The target was a helix-turn-helix transcriptional regulator from Desulfovibrionaceae.

Target sequence: MFKSNIKKIMNEKKVTIRDAVEVSGLSSATIHKLRDDEGIAECRLSTLAKIGSALGVKTKRLYDEVEDRMVEKE

Starting antibody Fv, with each chain numbered sequentially: VH: EVQLVQSGAEVKKPGESLKISCKGSGYTSDNAYVGWVRQMPGKGLEWMGIIVLYIDETRYSPSFQGQVTISADKSISTAYLQWSSLKASDTAMYYCARRQLGDPMTVFWGQGTLVTVSS VL: DIVMTQSPDSLAVSLGERATINCKSSQSLYLPGFGDSDLAWYQQKPGQPPKLLIYWGSKRASGVPDRFSGSGSGTDFTLTISSLQAEDVAVYYCQQSLNGQSTFGQGTKVEIK

The two are predicted to dock like this:
């Protein structure tokens, strides 16, 4: 399982989604996906590199690998 | 108060190199965009390119790609525009413009640097 | 490269009358997800650097009088000066900033009739 740190980093650095679009060249839809745990797990490393560059951080800071939780259908 | 002060007027000959500067002060953050704009005598504004200061990334207008170099030194809050070999057609007024990240409602402009290139 | 075309190239307007300047882009400047367009208007008086008037198509910049308004979206934009003042004599430029690139329109000179 992967956890996205992108929302947290953007909040800490006070980078708006519009600034991230402007600097990265990624769409707002892509940036919203990357801010989500499922979205970041399914993206290309090259896409992560673009948002990492736009935030001024290394790509490996953008996510953490976490232990899989027991799946429970509710 | 935010100020952008550009380097002084230049009189050059074709083939000479030149580096002009745009020094900023009064900011709370170096997270900014700095753009360069050309205005030839009696003509309109032409966007040349931009530098994103906090990541040191440059982007150029296709018309200026390979013609100039945009750079910055954050330690002295200064952006630069540079030519390796000036042409007479480079005679113009050059403005720098700065916008802080997250602040779209304000753009600060330098006073302009007049560059004259003649034989 | 996105081409920005302004019309008219110049106009003369009586004091207190409405001035209208049009700007057309060769591509849509609309940003899905934000609900606006990456279009700005600048004013430049003789011997001075440009001054930002309008950003994101319709938002007034800091310190800009409310007689200045921007409208339009996509490819067609308008700057309106509702009641022209003597200090509004200037050249006006539209600017797009889509995808980390930028282009100015050719400019519109506004004069007192």
């Amino acid at each position: 399982m992967f956890k996205s740190n992108i929302k947290k980093i953007m909040n800490e650095k006070k980078v708006t989604i519009r600034d991230a679009v402007e600097v990265s060249g990624l769409s707002s839809a892509t940036i919203h996906k990357l801010r989500d745990d499922e979205g970041i797990a399914e993206c290309r490393l090259s896409t992560l590199a673009k948002i990492g560059s736009a935030l001024g951080v290394k790509t490996k800071r953008l996510y953490d690998e976490v232990e899989d939780r027991m799946v429970e259908k509710e | 108060e935010v100020q952008l002060v550009q380097s002084g007027a230049e009189v050059k000959k074709p083939g000479e190199s030149l580096k002009i500067s745009c020094k900023g002060s009064g900011y709370t953050s170096d997270n900014a965009y700095v753009g360069w704009v050309r205005q030839m005598p009696g003509k309109g504004l032409e966007w040349m390119g931009i530098i994103v200061l906090y990541i040191d990334e440059t982007r150029y207008s296709p018309s200026f790609q390979g013609q100039v170099t945009i750079s910055a030194d954050k330690s002295i809050s200064t952006a630069y525009l540079q030519w390796s070999s000036l042409k007479a057609s480079d005679t113009a007024m050059y403005y720098c413009a700065r916008r802080q990240l997250g602040d779209p409602m304000t753009v600060f402009w330098g006073q302009g640097t007049l560059v004259t290139v003649s034989s | 490269d996105i081409v920005m075309t302004q019309s008219p190239d110049s106009l003369a307007v009586s004091l207190g009358e409405r001035a209208t300047i049009n700007c057309k882009s060769s591509q849509s400047l609309y940003l899905p997800g934000f609900g606006d367009s990456d279009l700005a208007w600048y004013q430049q008086k003789p011997g001075q650097p440009p001054k930002l008037l309008i950003y994101w198509g319709s938002k007034r910049a800091s310190g800009v009088p409310d007689r200045f308004s921007g409208s339009g979206s996509g490819t067609d934009f308008t700057l309106t000066i509702s009641s022209l003042q003597a200090e509004d004599v200037a050249v006006y430029y539209c600017q797009q900033s889509l995808n980390g690139q930028s282009t100015f329109g050719q400019g519109t000179k506004v004069e007192i009739k």

All structures and binding outcomes here were computed, not measured.

## Variant 1

Heavy Tyr33Leu + light Leu31Ile was predicted to bind far more weakly than the start, the initial working design. In CDR-H1, heavy Tyr33 had hydrogen-bonded to target Asp19 and rested against Glu22 and Val23, while light Leu31 in CDR-L1 only grazed target Arg18. The variant could not be placed reliably, but I suspected the tyrosine, whose hydrogen bond leucine cannot supply.

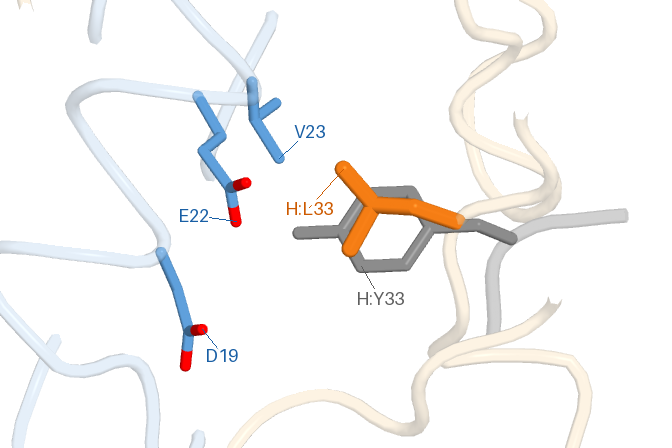
Heavy Tyr33Leu with target Asp19, Glu22 and Val23, the old side chain in gray, the new in orange and the target in blue. Dashes in these pictures mark polar contacts in a single prediction; a bond that most other predictions lack is treated as absent in the text.

## Variant 2

Taken together, heavy Gly102Leu + light Pro32Ser appeared to strongly disfavor predicted binding. The backbone of heavy Gly102 in CDR-H3 had hydrogen-bonded to target Asp19, whereas light Pro32 in CDR-L1 had no lasting contact. No convincing complex emerged; perhaps that close backbone approach left little room for a side chain.

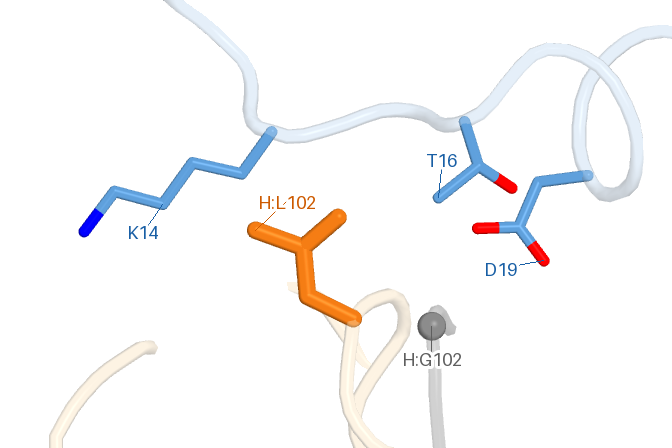
Heavy Gly102Leu with target Lys14, Thr16 and Asp19.

## Variant 3

Heavy Arg99Lys + light Asp36Ala brought a steep decline in predicted binding. Heavy Arg99 in CDR-H3 had brushed target Asp19 and Glu22, and light Asp36 in CDR-L1 had formed a salt bridge with target Arg18. The new geometry was uncertain. Lysine kept its position's charge and alanine did not, making the missing carboxylate the likelier cause.

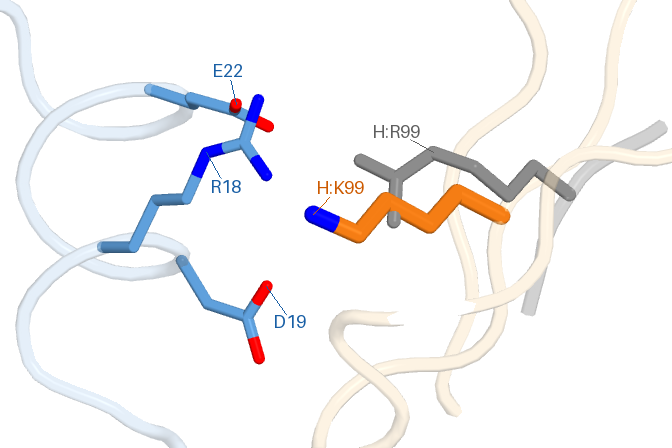
Heavy Arg99Lys with target Arg18, Asp19 and Glu22.

## Variant 4

The heavy Tyr33His + light Gly100His variant bound worse in the model. Light His100 in CDR-L3 hydrogen-bonded to the target Glu22 backbone and leaned on Val23, but heavy His33 lost the bond to target Asp19 and merely skimmed Val23. Heavy Arg59 also released the target backbone, and light Asp38 lost its salt bridge to target Arg18. These losses apparently outweighed the gains.

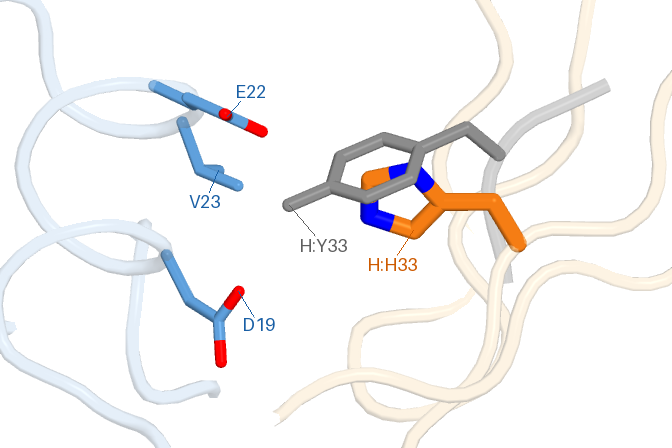
Heavy Tyr33His with target Asp19, Glu22 and Val23.

## Variant 5

Introducing heavy Tyr33Glu + heavy Ile55Val sharply lowered predicted binding. Heavy Ile55 in CDR-H2 had only lightly touched target Val23, Ser53, Ala54 and Gly56. Without a dependable structure, I inferred that replacing the aromatic ring with an acid beside target Asp19 and Glu22 mattered more, through lost packing and likely repulsion.

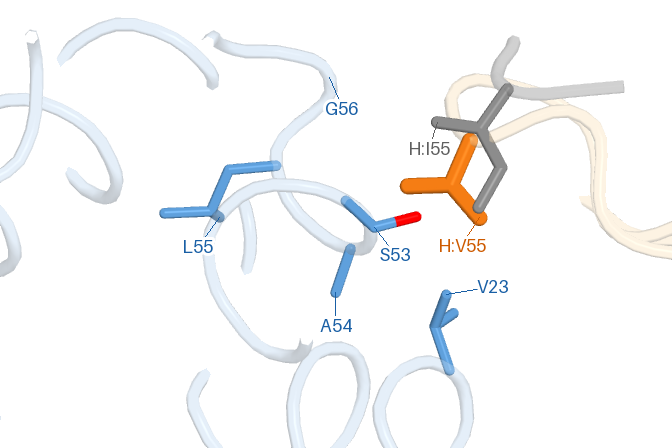
Heavy Ile55Val, overlaid on the earlier pose, with target Val23, Ser53, Ala54, Leu55 and Gly56.

## Variant 6

With heavy Val52Ile + light Pro32Asn, predicted recognition continued essentially unaltered. The larger heavy Ile52 in CDR-H2 turned a glancing contact with target Val23 into packing, and the light Asn32 backbone hydrogen-bonded to target Ser28. However, heavy Tyr54 lost its packing against target Ala54, and heavy Arg59 its bond to the target Glu22 backbone. Gains and losses seemed to cancel, and neither substitution was kept.

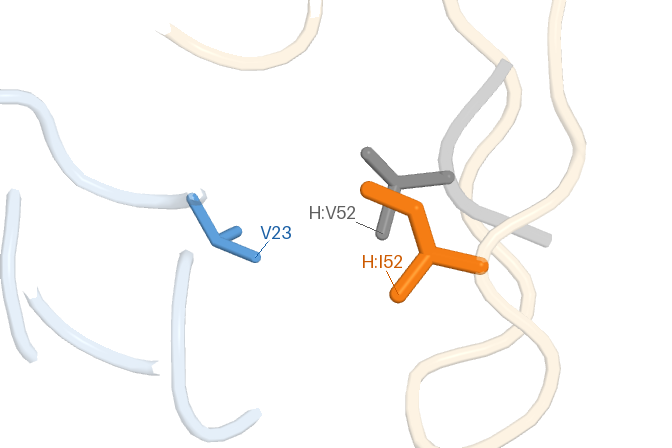
Heavy Val52Ile with target Val23.

## Variant 7

Light Leu31Ile + light Asp36Phe was predicted to bind much more weakly than the working design. Both original residues lay by target Arg18, but only the aspartate paired with its charge. No trustworthy pose remained, plausibly because phenylalanine could not replace that salt bridge.

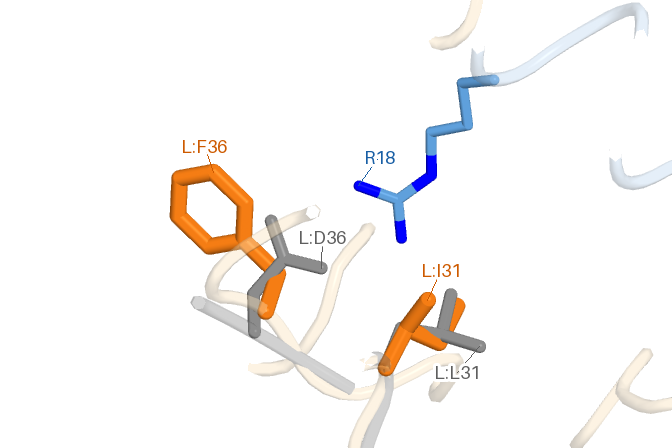
Light Leu31Ile + light Asp36Phe, overlaid on the earlier pose, with target Arg18.

## Variant 8

As a pair, light Phe34Trp + light Trp56Ile appeared to disfavor modelled binding. Light Phe34 in CDR-L1 had nestled among target Ile17, Arg18, Val21 and Ser28, and light Trp56 in CDR-L2 had lain against target Arg18. With the placement unresolved, either crowding by the larger ring or loss of an aromatic face beside the arginine could have been responsible.

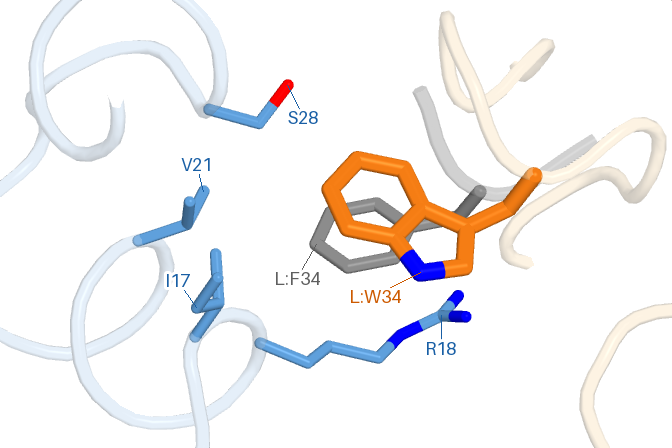
Light Phe34Trp with target Ile17, Arg18, Val21 and Ser28.

## Variant 9

Heavy Tyr33Phe + light Asp38Tyr produced a large drop in predicted binding. The first removed the hydroxyl suited to target Asp19, and the second, in CDR-L1, removed a carboxylate paired with target Arg18. Aromatic bulk seemed a poor replacement for these polar groups, though the complex was ill-defined and the two effects inseparable.

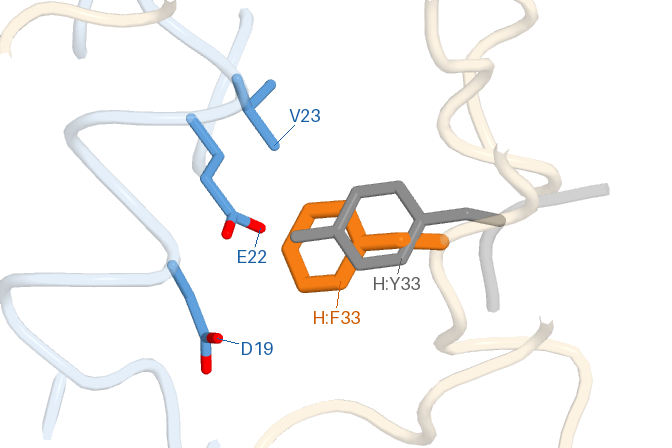
Heavy Tyr33Phe with target Asp19, Glu22 and Val23.

## Variant 10

The heavy Met105Arg + light Gly100Leu variant bound better in the model and became the working design. Light Leu100 packed against target Glu22 and Val23, where glycine had scarcely reached Glu22. Heavy position 105 in CDR-H3 made no steady contact before or after.

Elsewhere, heavy Ile55 settled onto target Gly56, heavy Tyr54 lost packing with target Ala54 and Leu55, heavy Arg59 lost its bond to the target Glu22 backbone, and light Asp38 neared that glutamate's like charge. The leucine's added nonpolar surface was the simplest explanation for the gain, although the arginine may have helped indirectly.

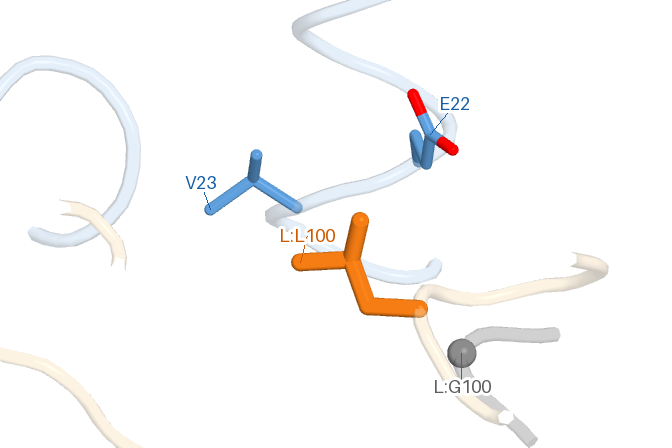
Light Gly100Leu with target Glu22 and Val23.

## Variant 11

Introducing light Ser37Pro + light Asp38Glu lowered predicted binding. The longer light Glu38 formed a salt bridge with target Arg18 but stayed near the negative Glu22, and light Pro37 grazed that arginine where serine had no stable contact. Meanwhile light Asp36 traded its salt bridge to target Arg18 for a backbone hydrogen bond, apparently a poor exchange.

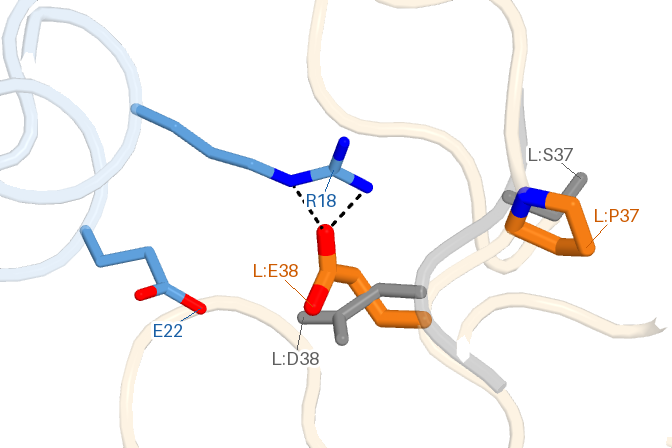
Light Ser37Pro + light Asp38Glu with target Arg18 and Glu22.

## Variant 12

With light Phe34Arg + light Asp38Glu, predicted recognition deteriorated severely, and no pose was credible. Light Glu38 had featured in the previous, milder decline, so suspicion fell on light Arg34. It replaced a ring suited to target Ile17 and Val21 with a positive charge beside target Arg18.

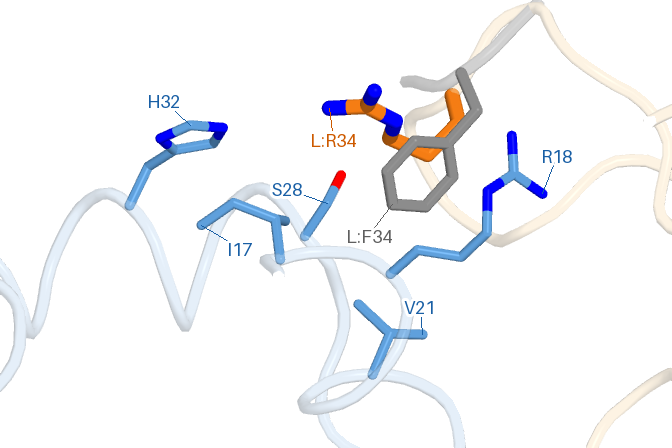
Light Phe34Arg with target Ile17, Arg18, Val21, Ser28 and His32.

## Variant 13

Heavy Ser29Asp + light Gln101Arg was predicted to bind more strongly, and both substitutions joined the working design. Heavy Asp29 in CDR-H1 just reached target Lys14, which serine had not, while light position 101 in CDR-L3 still had no regular partner. Heavy Tyr54 regained packing with target Leu55, as did heavy Leu101 with target Val15. Charge attraction may have helped, but the substituted residues' contacts explained little.

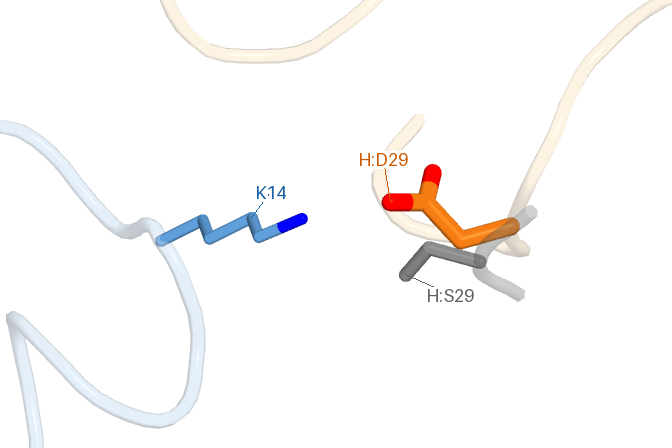
Heavy Ser29Asp with target Lys14.

## Variant 14

Together, light Pro32Ser + light Phe34Leu appeared about neutral for predicted binding and were not retained. Light Leu34 still covered target Arg18 and Ser28, but not Ile17 or Val21, and light Ser32 lost proline's faint touch on target Ser28. Heavy Tyr54 gained packing with target Ala54, perhaps compensating. A smaller hydrophobic side chain seemed tolerable here.

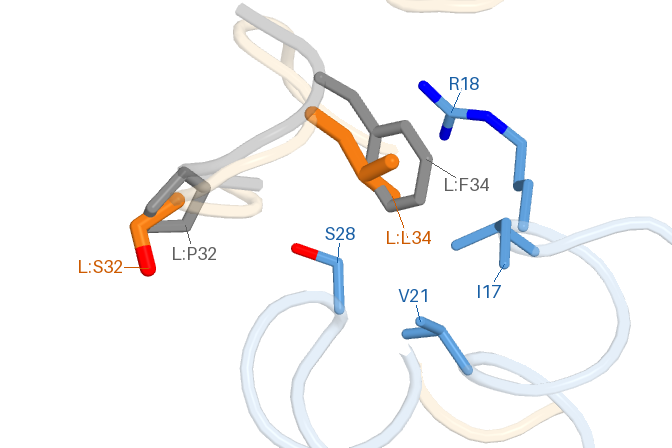
Light Pro32Ser + light Phe34Leu with target Ile17, Arg18, Val21 and Ser28.

## Variant 15

Light Pro32Gly + light Phe34Leu gave a decline in predicted binding. The contacts did not explain it: the light Gly32 backbone hydrogen-bonded to target Ser28, and light Leu34 met target Arg18, Val21 and Ser28. Only glycine in place of serine distinguished this variant from the previous one, so a floppier loop may have cost more to order.

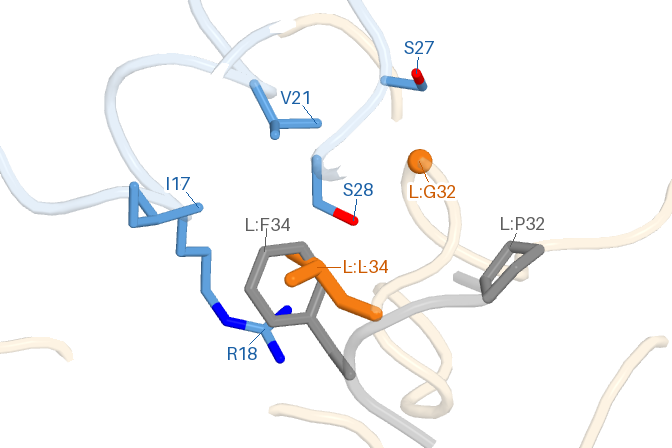
Light Pro32Gly + light Phe34Leu with target Ile17, Arg18, Val21, Ser27 and Ser28.

## Variant 16

The light Gly33Asp + light Asp36Glu variant bound far worse in the model. Light Asp33 in CDR-L1 hydrogen-bonded to and packed against target Ser28, which glycine had only brushed, while light Phe34 lost its packing there. Light Glu36 kept its charge but lost the salt bridge to target Arg18, suggesting that this pairing depended on side-chain length or loop shape.

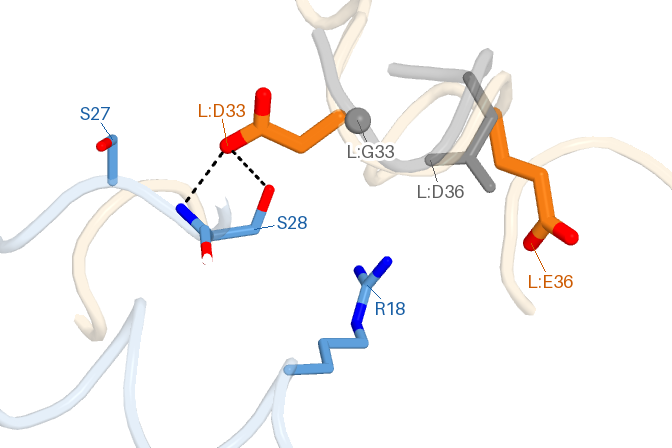
Light Gly33Asp + light Asp36Glu with target Arg18, Ser27 and Ser28.

## Variant 17

Introducing heavy Tyr33Arg + heavy Gly102Arg greatly lowered predicted binding. Heavy Arg33 formed salt bridges with target Asp19 and Glu22, but packing against target Val23 was lost both there and at heavy Arg59. Heavy Arg102 gave up glycine's backbone bond to target Asp19 and pressed against the positive target Lys14. The new ion pairs apparently could not offset the repulsion and lost contacts.

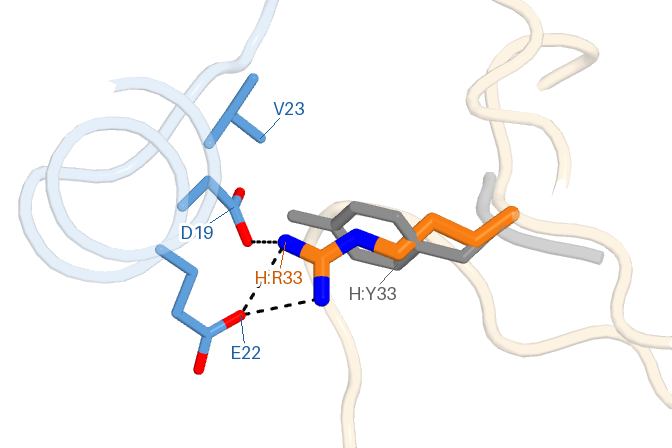
Heavy Tyr33Arg with target Asp19, Glu22 and Val23.

## Variant 18

With heavy Arg59Ile + light Leu31Phe, predicted recognition deteriorated sharply. Light Phe31 lay against target Arg18, Val21 and Glu22, reaching further than leucine had. But heavy Ile59 in CDR-H2 lost arginine's hydrogen bonds to the target Glu22 and Val23 backbone, along with its packing on Val23. Isoleucine is shorter and has no side-chain donor, which probably decided the result.

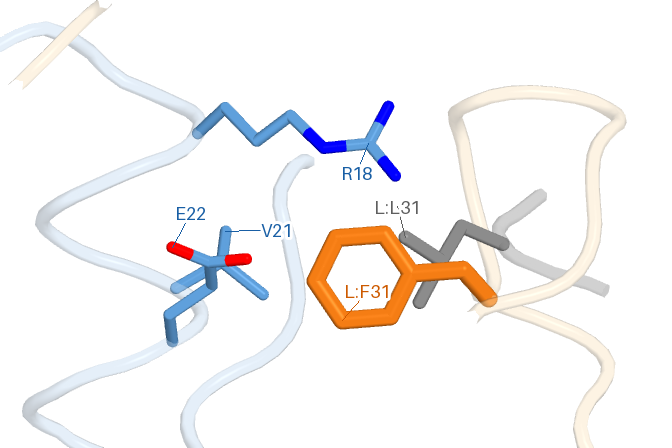
Light Leu31Phe with target Arg18, Val21 and Glu22.

## The final design

The best design was variant 13, carrying heavy Ser29Asp + heavy Met105Arg + light Gly100Leu + light Gln101Arg. It was predicted to bind far better than the start, with a confidently modelled interface.

Final sequence: VH: EVQLVQSGAEVKKPGESLKISCKGSGYTDDNAYVGWVRQMPGKGLEWMGIIVLYIDETRYSPSFQGQVTISADKSISTAYLQWSSLKASDTAMYYCARRQLGDPRTVFWGQGTLVTVSS VL: DIVMTQSPDSLAVSLGERATINCKSSQSLYLPGFGDSDLAWYQQKPGQPPKLLIYWGSKRASGVPDRFSGSGSGTDFTLTISSLQAEDVAVYYCQQSLNLRSTFGQGTKVEIK

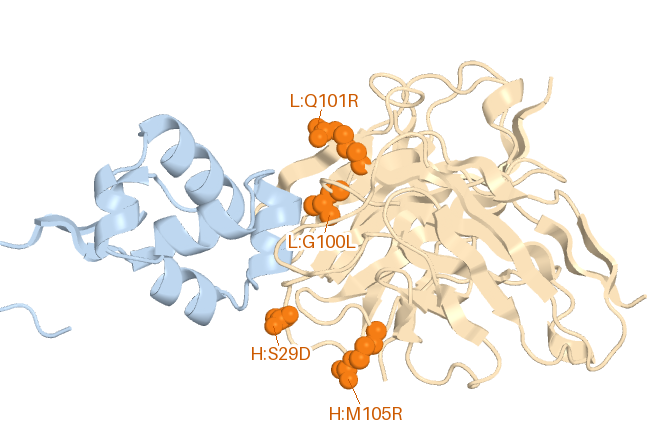
The final complex, with the target pale blue, the binder pale orange and the substituted side chains as orange spheres.

## What the target wanted

The predictions favored a binder that gripped the target helix bearing Arg18, Asp19, Glu22 and Val23. Target Asp19 took hydrogen bonds from heavy Tyr33 and the heavy Gly102 backbone, a salt bridge from heavy Arg99 and packing from heavy Leu101. Target Arg18 was best served by a short acid at light 36 and an aromatic face at light 56, with a hydrophobic residue such as phenylalanine at light 34. Target Glu22 and Val23 suited leucine at light 100 and a long hydrogen-bond donor, arginine, at heavy 59. Heavy Tyr54 and Ile55 added hydrophobic cover around target Ala54 to Gly56.

Because substitutions came in pairs, these individual preferences remained inferences. The predictions argued against replacing heavy Tyr33, heavy Arg59 or light Asp36, adding bulk at heavy 102, placing a positive charge at light 34, or putting glycine at light 32. New contacts nearby did not make up for such changes.